The target is a universal stress protein from Halobacteria.

Target sequence: MYRVVLAIDGVEDRTRRAVSAVADLPEANAEVAVTILNVFEEFDAIDDSGGRVKSSDLFENYETPSSVELAQDLLDQHDIEWTFKREHGDPAEIILNTASDVDADAIVMAPGSRSPVGKVLFGSVTQGVLLDADQPVIVA

Starting nanobody, numbered sequentially like the target: EVQLVESGGGLVQAGGSLRLFCAASGFTVEDYVMAWLRQAPGKRREWVALISSGGNTPYADSVKDRFTISRDNAKNTVSLQMNSLKPEDTAIYFCARLTKSTDNLWGQGTQVTVSS

Co-folded model of the target and the binder:
Amino acid sequence: MYRVVLAIDGVEDRTRRAVSAVADLPEANAEVAVTILNVFEEFDAIDDSGGRVKSSDLFENYETPSSVELAQDLLDQHDIEWTFKREHGDPAEIILNTASDVDADAIVMAPGSRSPVGKVLFGSVTQGVLLDADQPVIVA
Amino acid sequence: EVQLVESGGGLVQAGGSLRLFCAASGFTVEDYVMAWLRQAPGKRREWVALISSGGNTPYADSVKDRFTISRDNAKNTVSLQMNSLKPEDTAIYFCARLTKSTDNLWGQGTQVTVSS
């Protein structure tokens, strides 16, 4: 079984591209197993007046984004096996750790934005994963 | 330089609507957690809404279903649509870039006043 970590954020267009890349793998419905990973980004902000906003306070009550449901539906349409993990932390670090923890053969992710001429611009999360991954990284 | 500039504040009657804008320069809003916070007179600054780099949009319970945060990556702006406004929503509203580190960035704020 070829194991893939599929990193999904809150953007549906990126989700569609990432799932399409998984579905294009050889015999994906029979030979690929997907771990869908959604990461709630960590922050801990203190202002000059002593106010504080922590991501840990928000994560407990934040609902899974609709993009994850979209990914699940699309993978089901292709008959691709999946499990789902939702984590809180630094996205690049969590993606790399999850890939190691599940013995993934590849990581699949979509980039954050494109230039005005259509070139793909790598955001900080994608760059972090690419620099440190032990596995092939498919950038959709 | 890196900065955030809020606009769109003003006086509005209860039940009304207002849209706040936050223009960012010196960085790309899509790469960061961006948020709206507010500070009512005599109170601590409290979180209202945020949009993560990945597009997740959590809201404080007090504003859920009334406020909508959105991001325009082409204009490098974040906005807050505020509907069904109440006098309790009266506050200075701040745009913020939130990080795990000490380089959090705050705007100067825009006043929203909701009269009964």

Nothing here has been tested at the bench, and all structures and effects on binding are a model's predictions.

## Trial 1

Here is the prediction for changing the binder's valine 33 to leucine, glycine 54 to arginine, asparagine 56 to serine and leucine 98 to methionine: binding is down. The parent, meaning the best design so far, stays in place. In it, Val33 (CDR1) and Leu98 (CDR3) share the target's Phe43, while in CDR2, Gly54 makes a backbone hydrogen bond with target Gly10 and Asn56 rests against target Tyr62 and Pro65. The variant cannot be placed reliably, so no one substitution can be blamed.

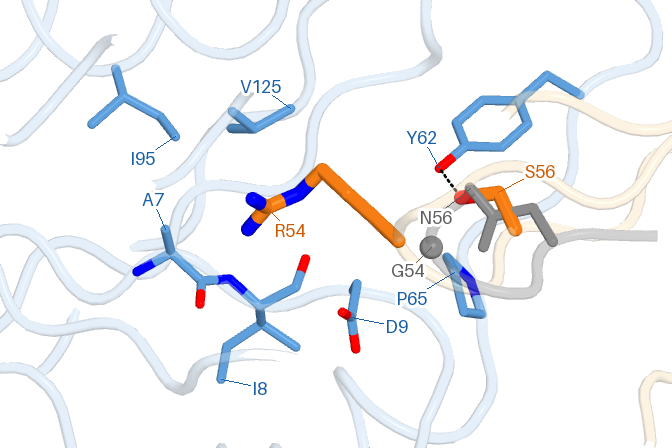
Glycine 54 to arginine and asparagine 56 to serine near target Asp9, Tyr62 and Pro65, with old side chains gray, new ones orange and target residues blue. Only one of the repeated predictions is pictured each time, with dashes for its possible hydrogen bonds; a bond that most other predictions lack is treated as absent in the text.

## Trial 2

When valine 33 to leucine, serine 53 to asparagine, leucine 98 to arginine and lysine 100 to glycine are introduced into the parent, predicted binding declines. The parent's Ser53 hydrogen-bonds to target Glu41, and its Lys100 forms a salt bridge with target Glu42. The variant's position is uncertain, but glycine cannot keep that bridge, and arginine brings charge to the nonpolar patch at target Phe43 and Ala45.

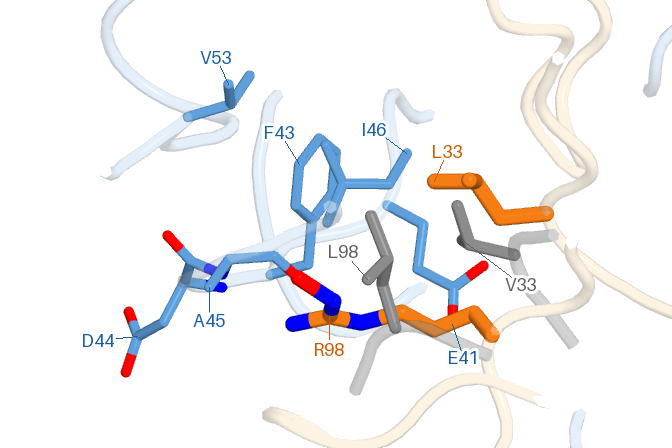
Leucine 98 to arginine and valine 33 to leucine, with target Glu41, Phe43 and Ala45.

## Trial 3

If the binder takes aspartate 31 to glutamate and glycine 55 to aspartate, its complex is predicted to form more readily. Asp31 in CDR1 only grazes target Gly123, whereas Glu31, one carbon longer, hydrogen-bonds to both the side chain and backbone of target Ser124. In CDR2, Asp55 adds contact with target Val11 and a salt bridge to target Arg14, which is no longer close to the like charge of binder Arg71. Either substitution could explain the gain, and both enter the new parent.

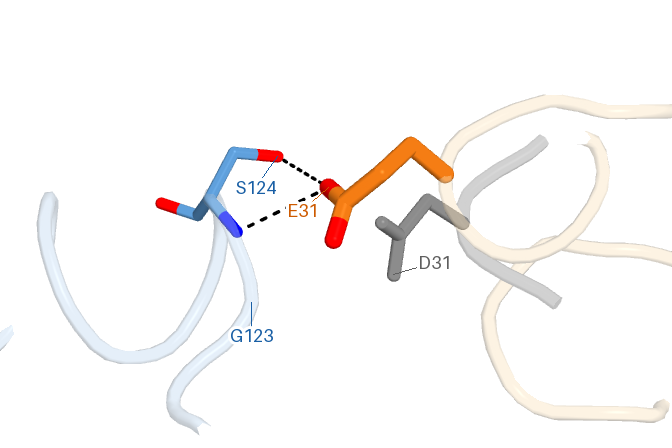
Aspartate 31 to glutamate, beside target Gly123 and Ser124.

## Trial 4

The predicted effect of serine 52 to tyrosine and serine 53 to glutamine is negative. In the parent, Ser52 lies just within reach of target Glu41, and Ser53 hydrogen-bonds to it through both backbone and side chain. Larger residues may crowd this part of CDR2, although the variant's placement is too doubtful to confirm that.

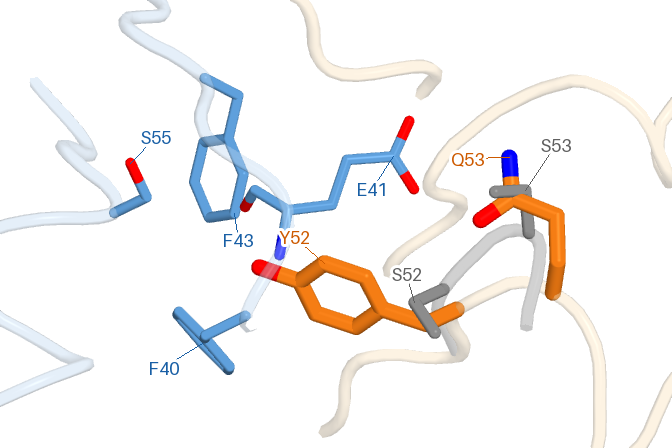
Serine 53 to glutamine and serine 52 to tyrosine, overlaid on the parent's pose near target Phe40, Glu41 and Phe43.

## Trial 5

For glutamate 31 to aspartate, valine 33 to leucine, serine 101 to glycine and asparagine 104 to aspartate, the model expects binding to fall. No dependable structure emerges. Shortening residue 31 probably forfeits the bonds to target Ser124, and Asp104 puts negative charge where asparagine meets Ala45, on a target strand that already carries Asp44 and Asp47.

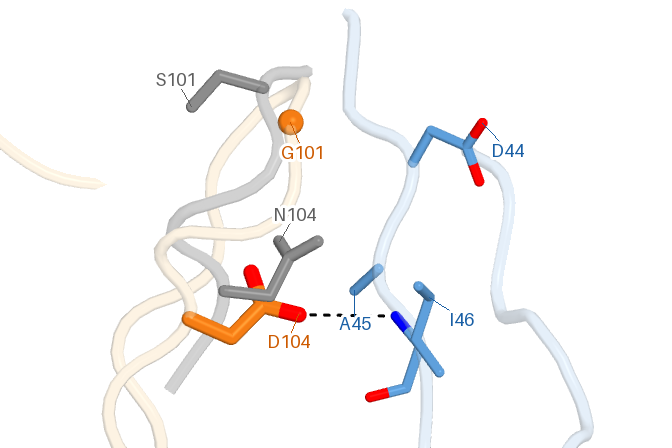
Asparagine 104 to aspartate and serine 101 to glycine, with target Asp44, Ala45 and Ile46.

## Trial 6

Here is the prediction for valine 33 to isoleucine and asparagine 104 to glutamine: binding is down. Each adds one carbon to a side chain already touching the target, at Glu41 and Phe43 for the first and Ala45 for the second. Space may be tight, but the variant's arrangement remains unresolved.

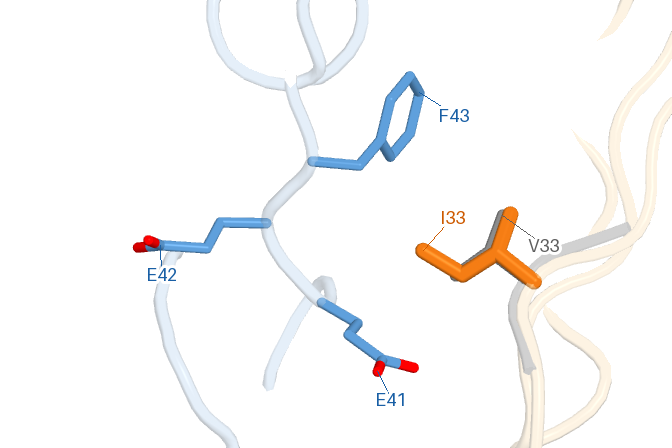
Valine 33 to isoleucine, facing target Glu41, Glu42 and Phe43.

## Trial 7

When serine 52 to asparagine, glycine 54 to aspartate, asparagine 56 to aspartate and lysine 100 to asparagine enter the parent, predicted binding declines sharply. The parent's Asn56 hydrogen-bonds to target Tyr62 and the backbone of target Gly10. The variant has no trustworthy placement, but charge is a plausible cause: it lines up three aspartates near the target's Asp9 and removes the lysine paired with target Glu42.

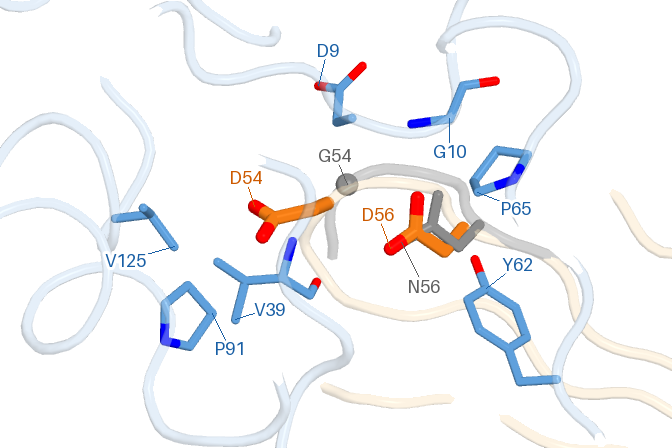
Asparagine 56 and glycine 54 each changed to aspartate, near target Asp9, Gly10 and Tyr62.

## Trial 8

If the binder takes valine 33 to threonine, serine 52 to phenylalanine, aspartate 55 to glycine and threonine 99 to serine, the complex is expected to form less readily. The new contacts are unknown. Glycine gives up the salt bridge to target Arg14, and Thr33 brings a hydroxyl to where valine meets target Phe43. The parent's Thr99 binds target Asp44 through its backbone, which serine could also do.

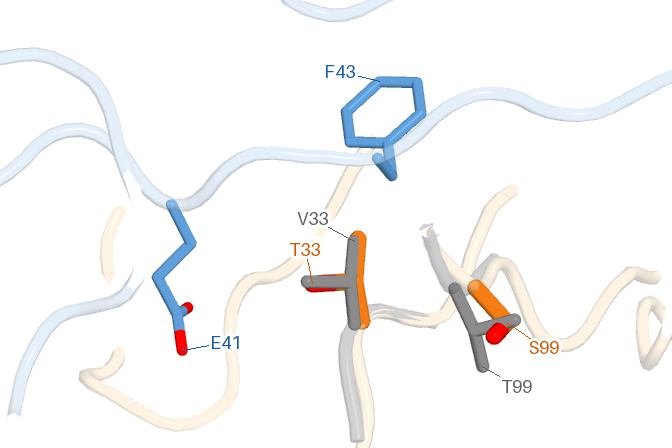
Threonine 99 to serine and valine 33 to threonine, with target Glu41 and Phe43.

## Trial 9

The predicted effect of threonine 99 to tryptophan and lysine 100 to asparagine is strongly negative. These CDR3 neighbors hold the target's Asp44 and Glu42, respectively. Asparagine cannot form the salt bridge, and bulky tryptophan might disturb the backbone pairing, though the model cannot position the variant well enough to tell.

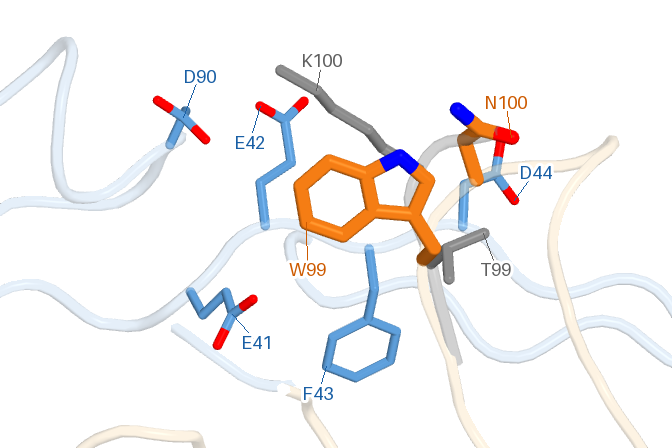
Threonine 99 to tryptophan and lysine 100 to asparagine, near target Glu42, Phe43 and Asp44.

## Trial 10

For glycine 54 to arginine and asparagine 56 to glutamine, the model expects binding to rise greatly. Arg54 keeps the backbone bond to target Gly10 and adds a salt bridge to Asp9, contact with Val125 and a hydrogen bond to the Ala110 backbone, despite nearing the target's positive Arg14. Gln56 still bonds to target Tyr62, trades the Gly10 backbone for that of Val39, and meets Pro65.

The pair is carried forward. Arg54 also appears in the first trial, so that predicted loss probably reflects the residues accompanying it.

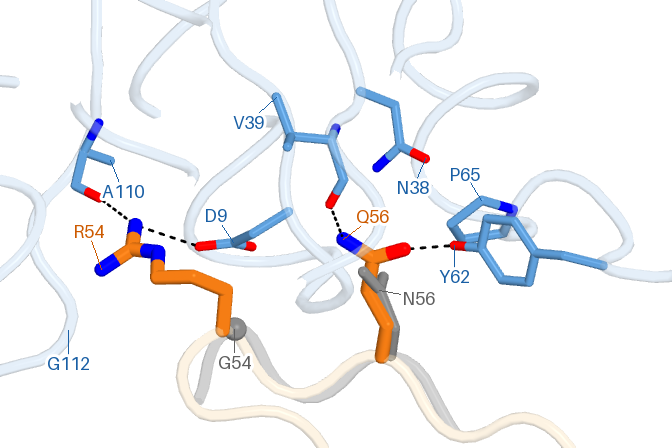
Glycine 54 to arginine and asparagine 56 to glutamine, with target Asp9, Val39, Tyr62 and Ala110.

## Trial 11

Here is the prediction for proline 58 to phenylalanine, leucine 98 to isoleucine, lysine 100 to tyrosine and asparagine 104 to leucine: binding is far down. The parent's Pro58 nestles against target Phe40 and Tyr62, and the other three line the target from Glu42 to Ala45. The variant's fit is indeterminate, but added hydrophobic bulk apparently cannot make up for the altered shapes and lost salt bridge.

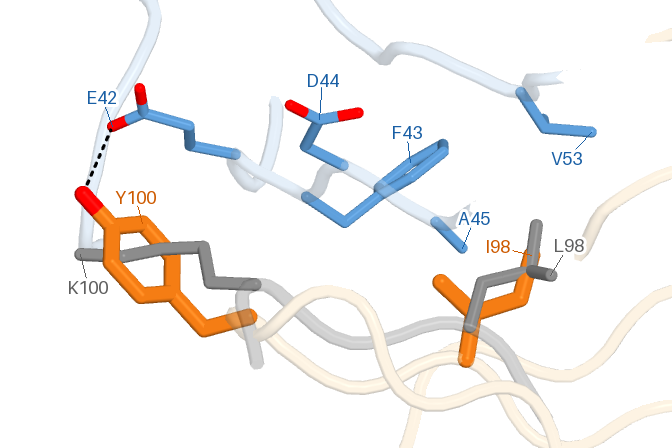
Lysine 100 to tyrosine and leucine 98 to isoleucine, beside target Glu42, Phe43 and Ala45.

## Trial 12

When glutamate 31 to aspartate, aspartate 55 to glycine, glutamine 56 to aspartate and threonine 99 to serine are introduced, predicted binding declines steeply. Asp31 loses the hydrogen bonds to target Ser124, Gly55 loses the bridge to target Arg14, and Asp56 touches target Tyr62 without bonding to it or to Val39. Ser99 preserves its backbone bond, so the other three are likelier causes. New contacts elsewhere, including binder Glu30 with target Ser113, do not appear to compensate.

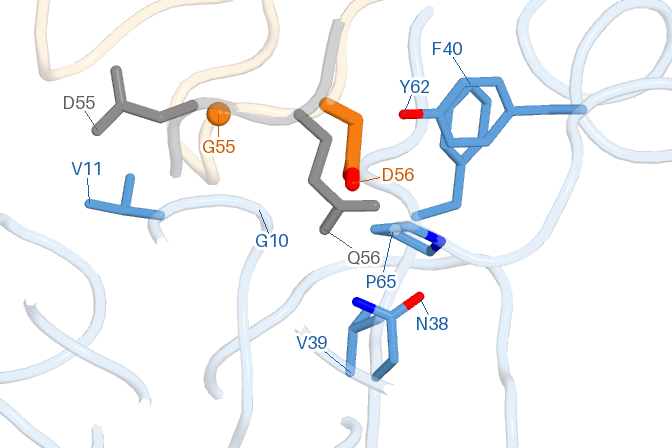
Glutamine 56 to aspartate and aspartate 55 to glycine, near target Val11, Val39 and Tyr62.

## Trial 13

If the binder takes aspartate 55 to glutamine and lysine 100 to arginine, the complex is predicted to form much less readily. Both new residues still touch the target, but the salt bridges to its Arg14 and Glu42 disappear, as do hydrogen bonds from binder Arg54 and Gln56 to the target backbone. Arg100 keeps the positive charge without making the bridge, which suggests that geometry matters too.

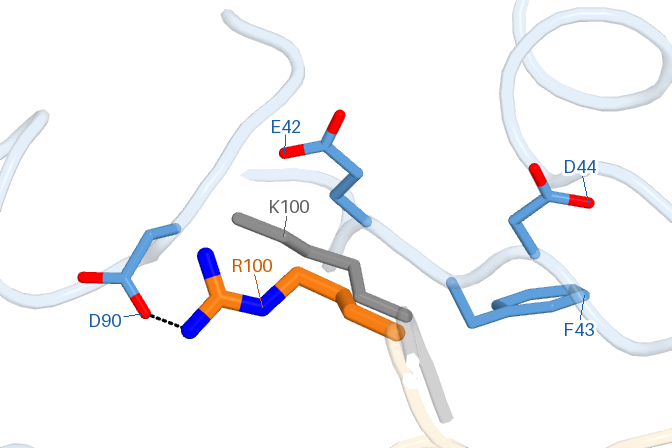
Lysine 100 to arginine, with target Glu42, Phe43 and Asp44.

## Trial 14

The predicted effect of proline 58 to threonine and asparagine 104 to serine is about neutral. Thr58 only brushes target Phe40 and Tyr62, while Ser104 meets target Ala45 as asparagine does. Both positions seem to tolerate these small side chains, but the parent is retained.

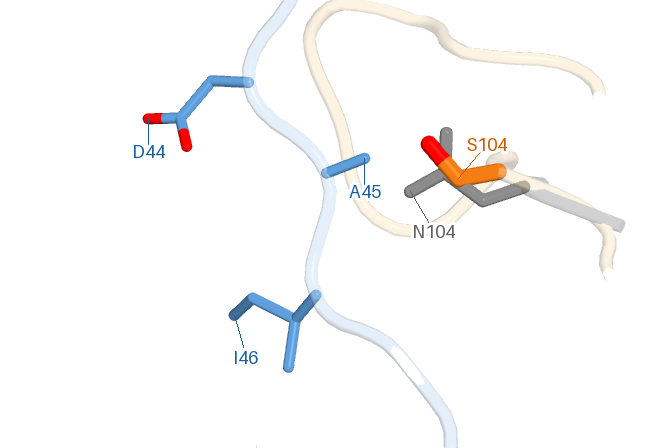
Asparagine 104 to serine, beside target Asp44, Ala45 and Ile46.

## Trial 15

For arginine 54 to leucine, threonine 57 to isoleucine, serine 101 to leucine and asparagine 104 to serine, the model expects binding to rise. Leu54 surrenders the bridge to target Asp9 but escapes the repulsion from Arg14, keeps the Gly10 bond and settles against nonpolar Val39 and Pro91. Ile57 makes a backbone hydrogen bond to target Tyr62, where threonine has no stable contact.

In CDR3, Leu101 turns a marginal contact with target Asp44 into a backbone hydrogen bond and leans on target Ile46, while Ser104 stays against Ala45. The nonpolar contacts and backbone bonds plausibly outweigh the lost bridge and a new like-charge approach between binder Asp55 and target Asp9. All four substitutions pass into the parent, with no way to divide the credit.

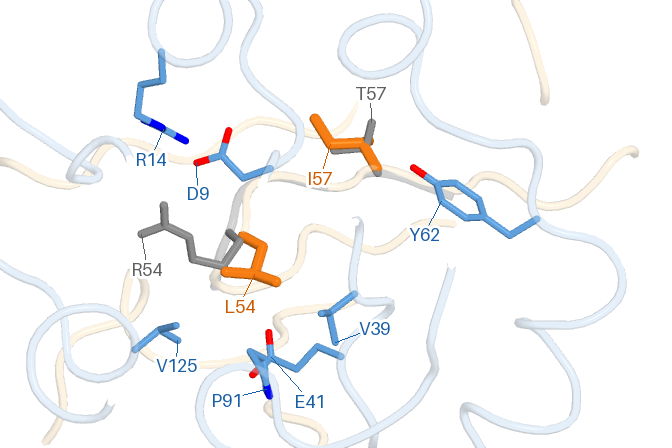
Arginine 54 to leucine and threonine 57 to isoleucine, with target Asp9, Val39, Tyr62 and Pro91.

## Trial 16

Here is the prediction for leucine 50 to valine and leucine 98 to isoleucine: binding is far down. Both still contact target Phe43, so their own contacts do not explain the drop. Elsewhere, binder Leu101 loses its bond to target Asp44 and binder Gln56 its bond to target Asn38. Side chains that branch nearer the backbone may shift how the loops sit.

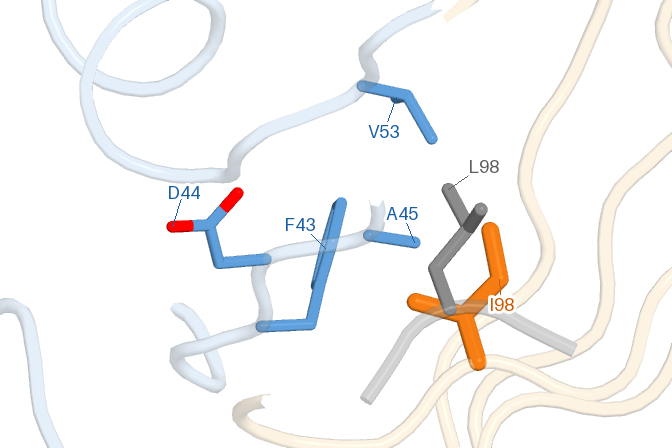
Leucine 98 to isoleucine, against target Phe43 and Ala45.

## Trial 17

When serine 52 to threonine and leucine 101 to tryptophan are introduced, predicted binding declines. Thr52 makes fuller contact with target Glu41, but Trp101 loses both the backbone bond to target Asp44 and the contact with Ile46, and binder Ser104 leaves target Ala45. The large ring probably fits poorly along this strand.

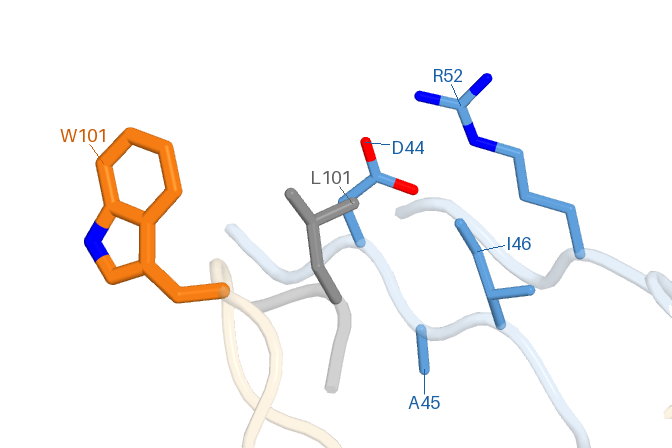
Leucine 101 to tryptophan, near target Asp44, Ala45 and Ile46.

## Trial 18

If the binder takes glutamate 31 to aspartate, leucine 54 to glycine, glutamine 56 to aspartate and proline 58 to alanine, the complex is expected to form far less readily. Every side chain shrinks, and lost reach is the likely cost. On the target, Asp31 releases Gly123 and Ser124, Gly54 leaves Val39 and Pro91, Asp56 swaps bonds to Asn38 and Val39 for one to Gly10, and Ala58 loses Phe40.

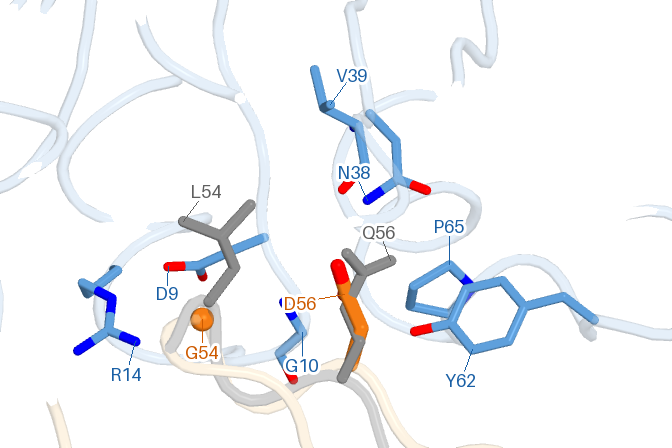
Glutamine 56 to aspartate and leucine 54 to glycine, with target Gly10, Asn38, Val39 and Tyr62.

## The final design

The best design comes from trial 15 and differs from the start by carrying Glu31, Leu54, Asp55, Gln56, Ile57, Leu101 and Ser104. It is predicted to bind far better, with a confidently modelled interface.

Final sequence: EVQLVESGGGLVQAGGSLRLFCAASGFTVEEYVMAWLRQAPGKRREWVALISSLDQIPYADSVKDRFTISRDNAKNTVSLQMNSLKPEDTAIYFCARLTKLTDSLWGQGTQVTVSS

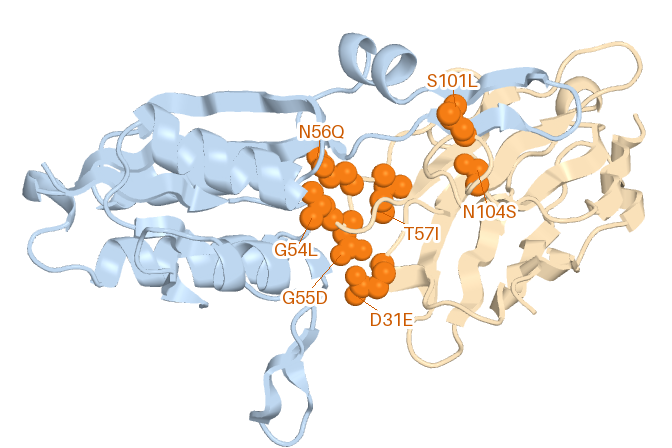
The whole final complex, with the target pale blue, the binder pale orange and side chains that differ from the start as orange spheres.

The predictions favor a binder that follows the target from Asn38 to Asp48. Around the target's Phe43, they favor keeping binder Val33, Leu50 and Leu98. Binder Ser53 bonds to target Glu41, Lys100 pairs with Glu42, and the backbones of Thr99 and Leu101 hold Asp44, with the leucine also covering Ile46. Framework Arg45 and Trp106 extend the contact to target Asp47, and small polar residues suffice at binder position 104.

In CDR2, the favored residues are leucine at 54 against target Val39 and Pro91, though arginine also serves, aspartate at 55 for target Arg14, and glutamine at 56 for target Asn38 and Val39. Binder Ile57 and Pro58 engage target Tyr62. In CDR1, position 31 appears to need glutamate's length to reach target Ser124.

The predictions disfavor variants that shorten residues 31 or 56, remove the charge at 55, replace Lys100, put large rings at 52, 99 or 101, or reshape the side chains around target Phe43. Because every substitution comes with others, each preference is an inference from combinations.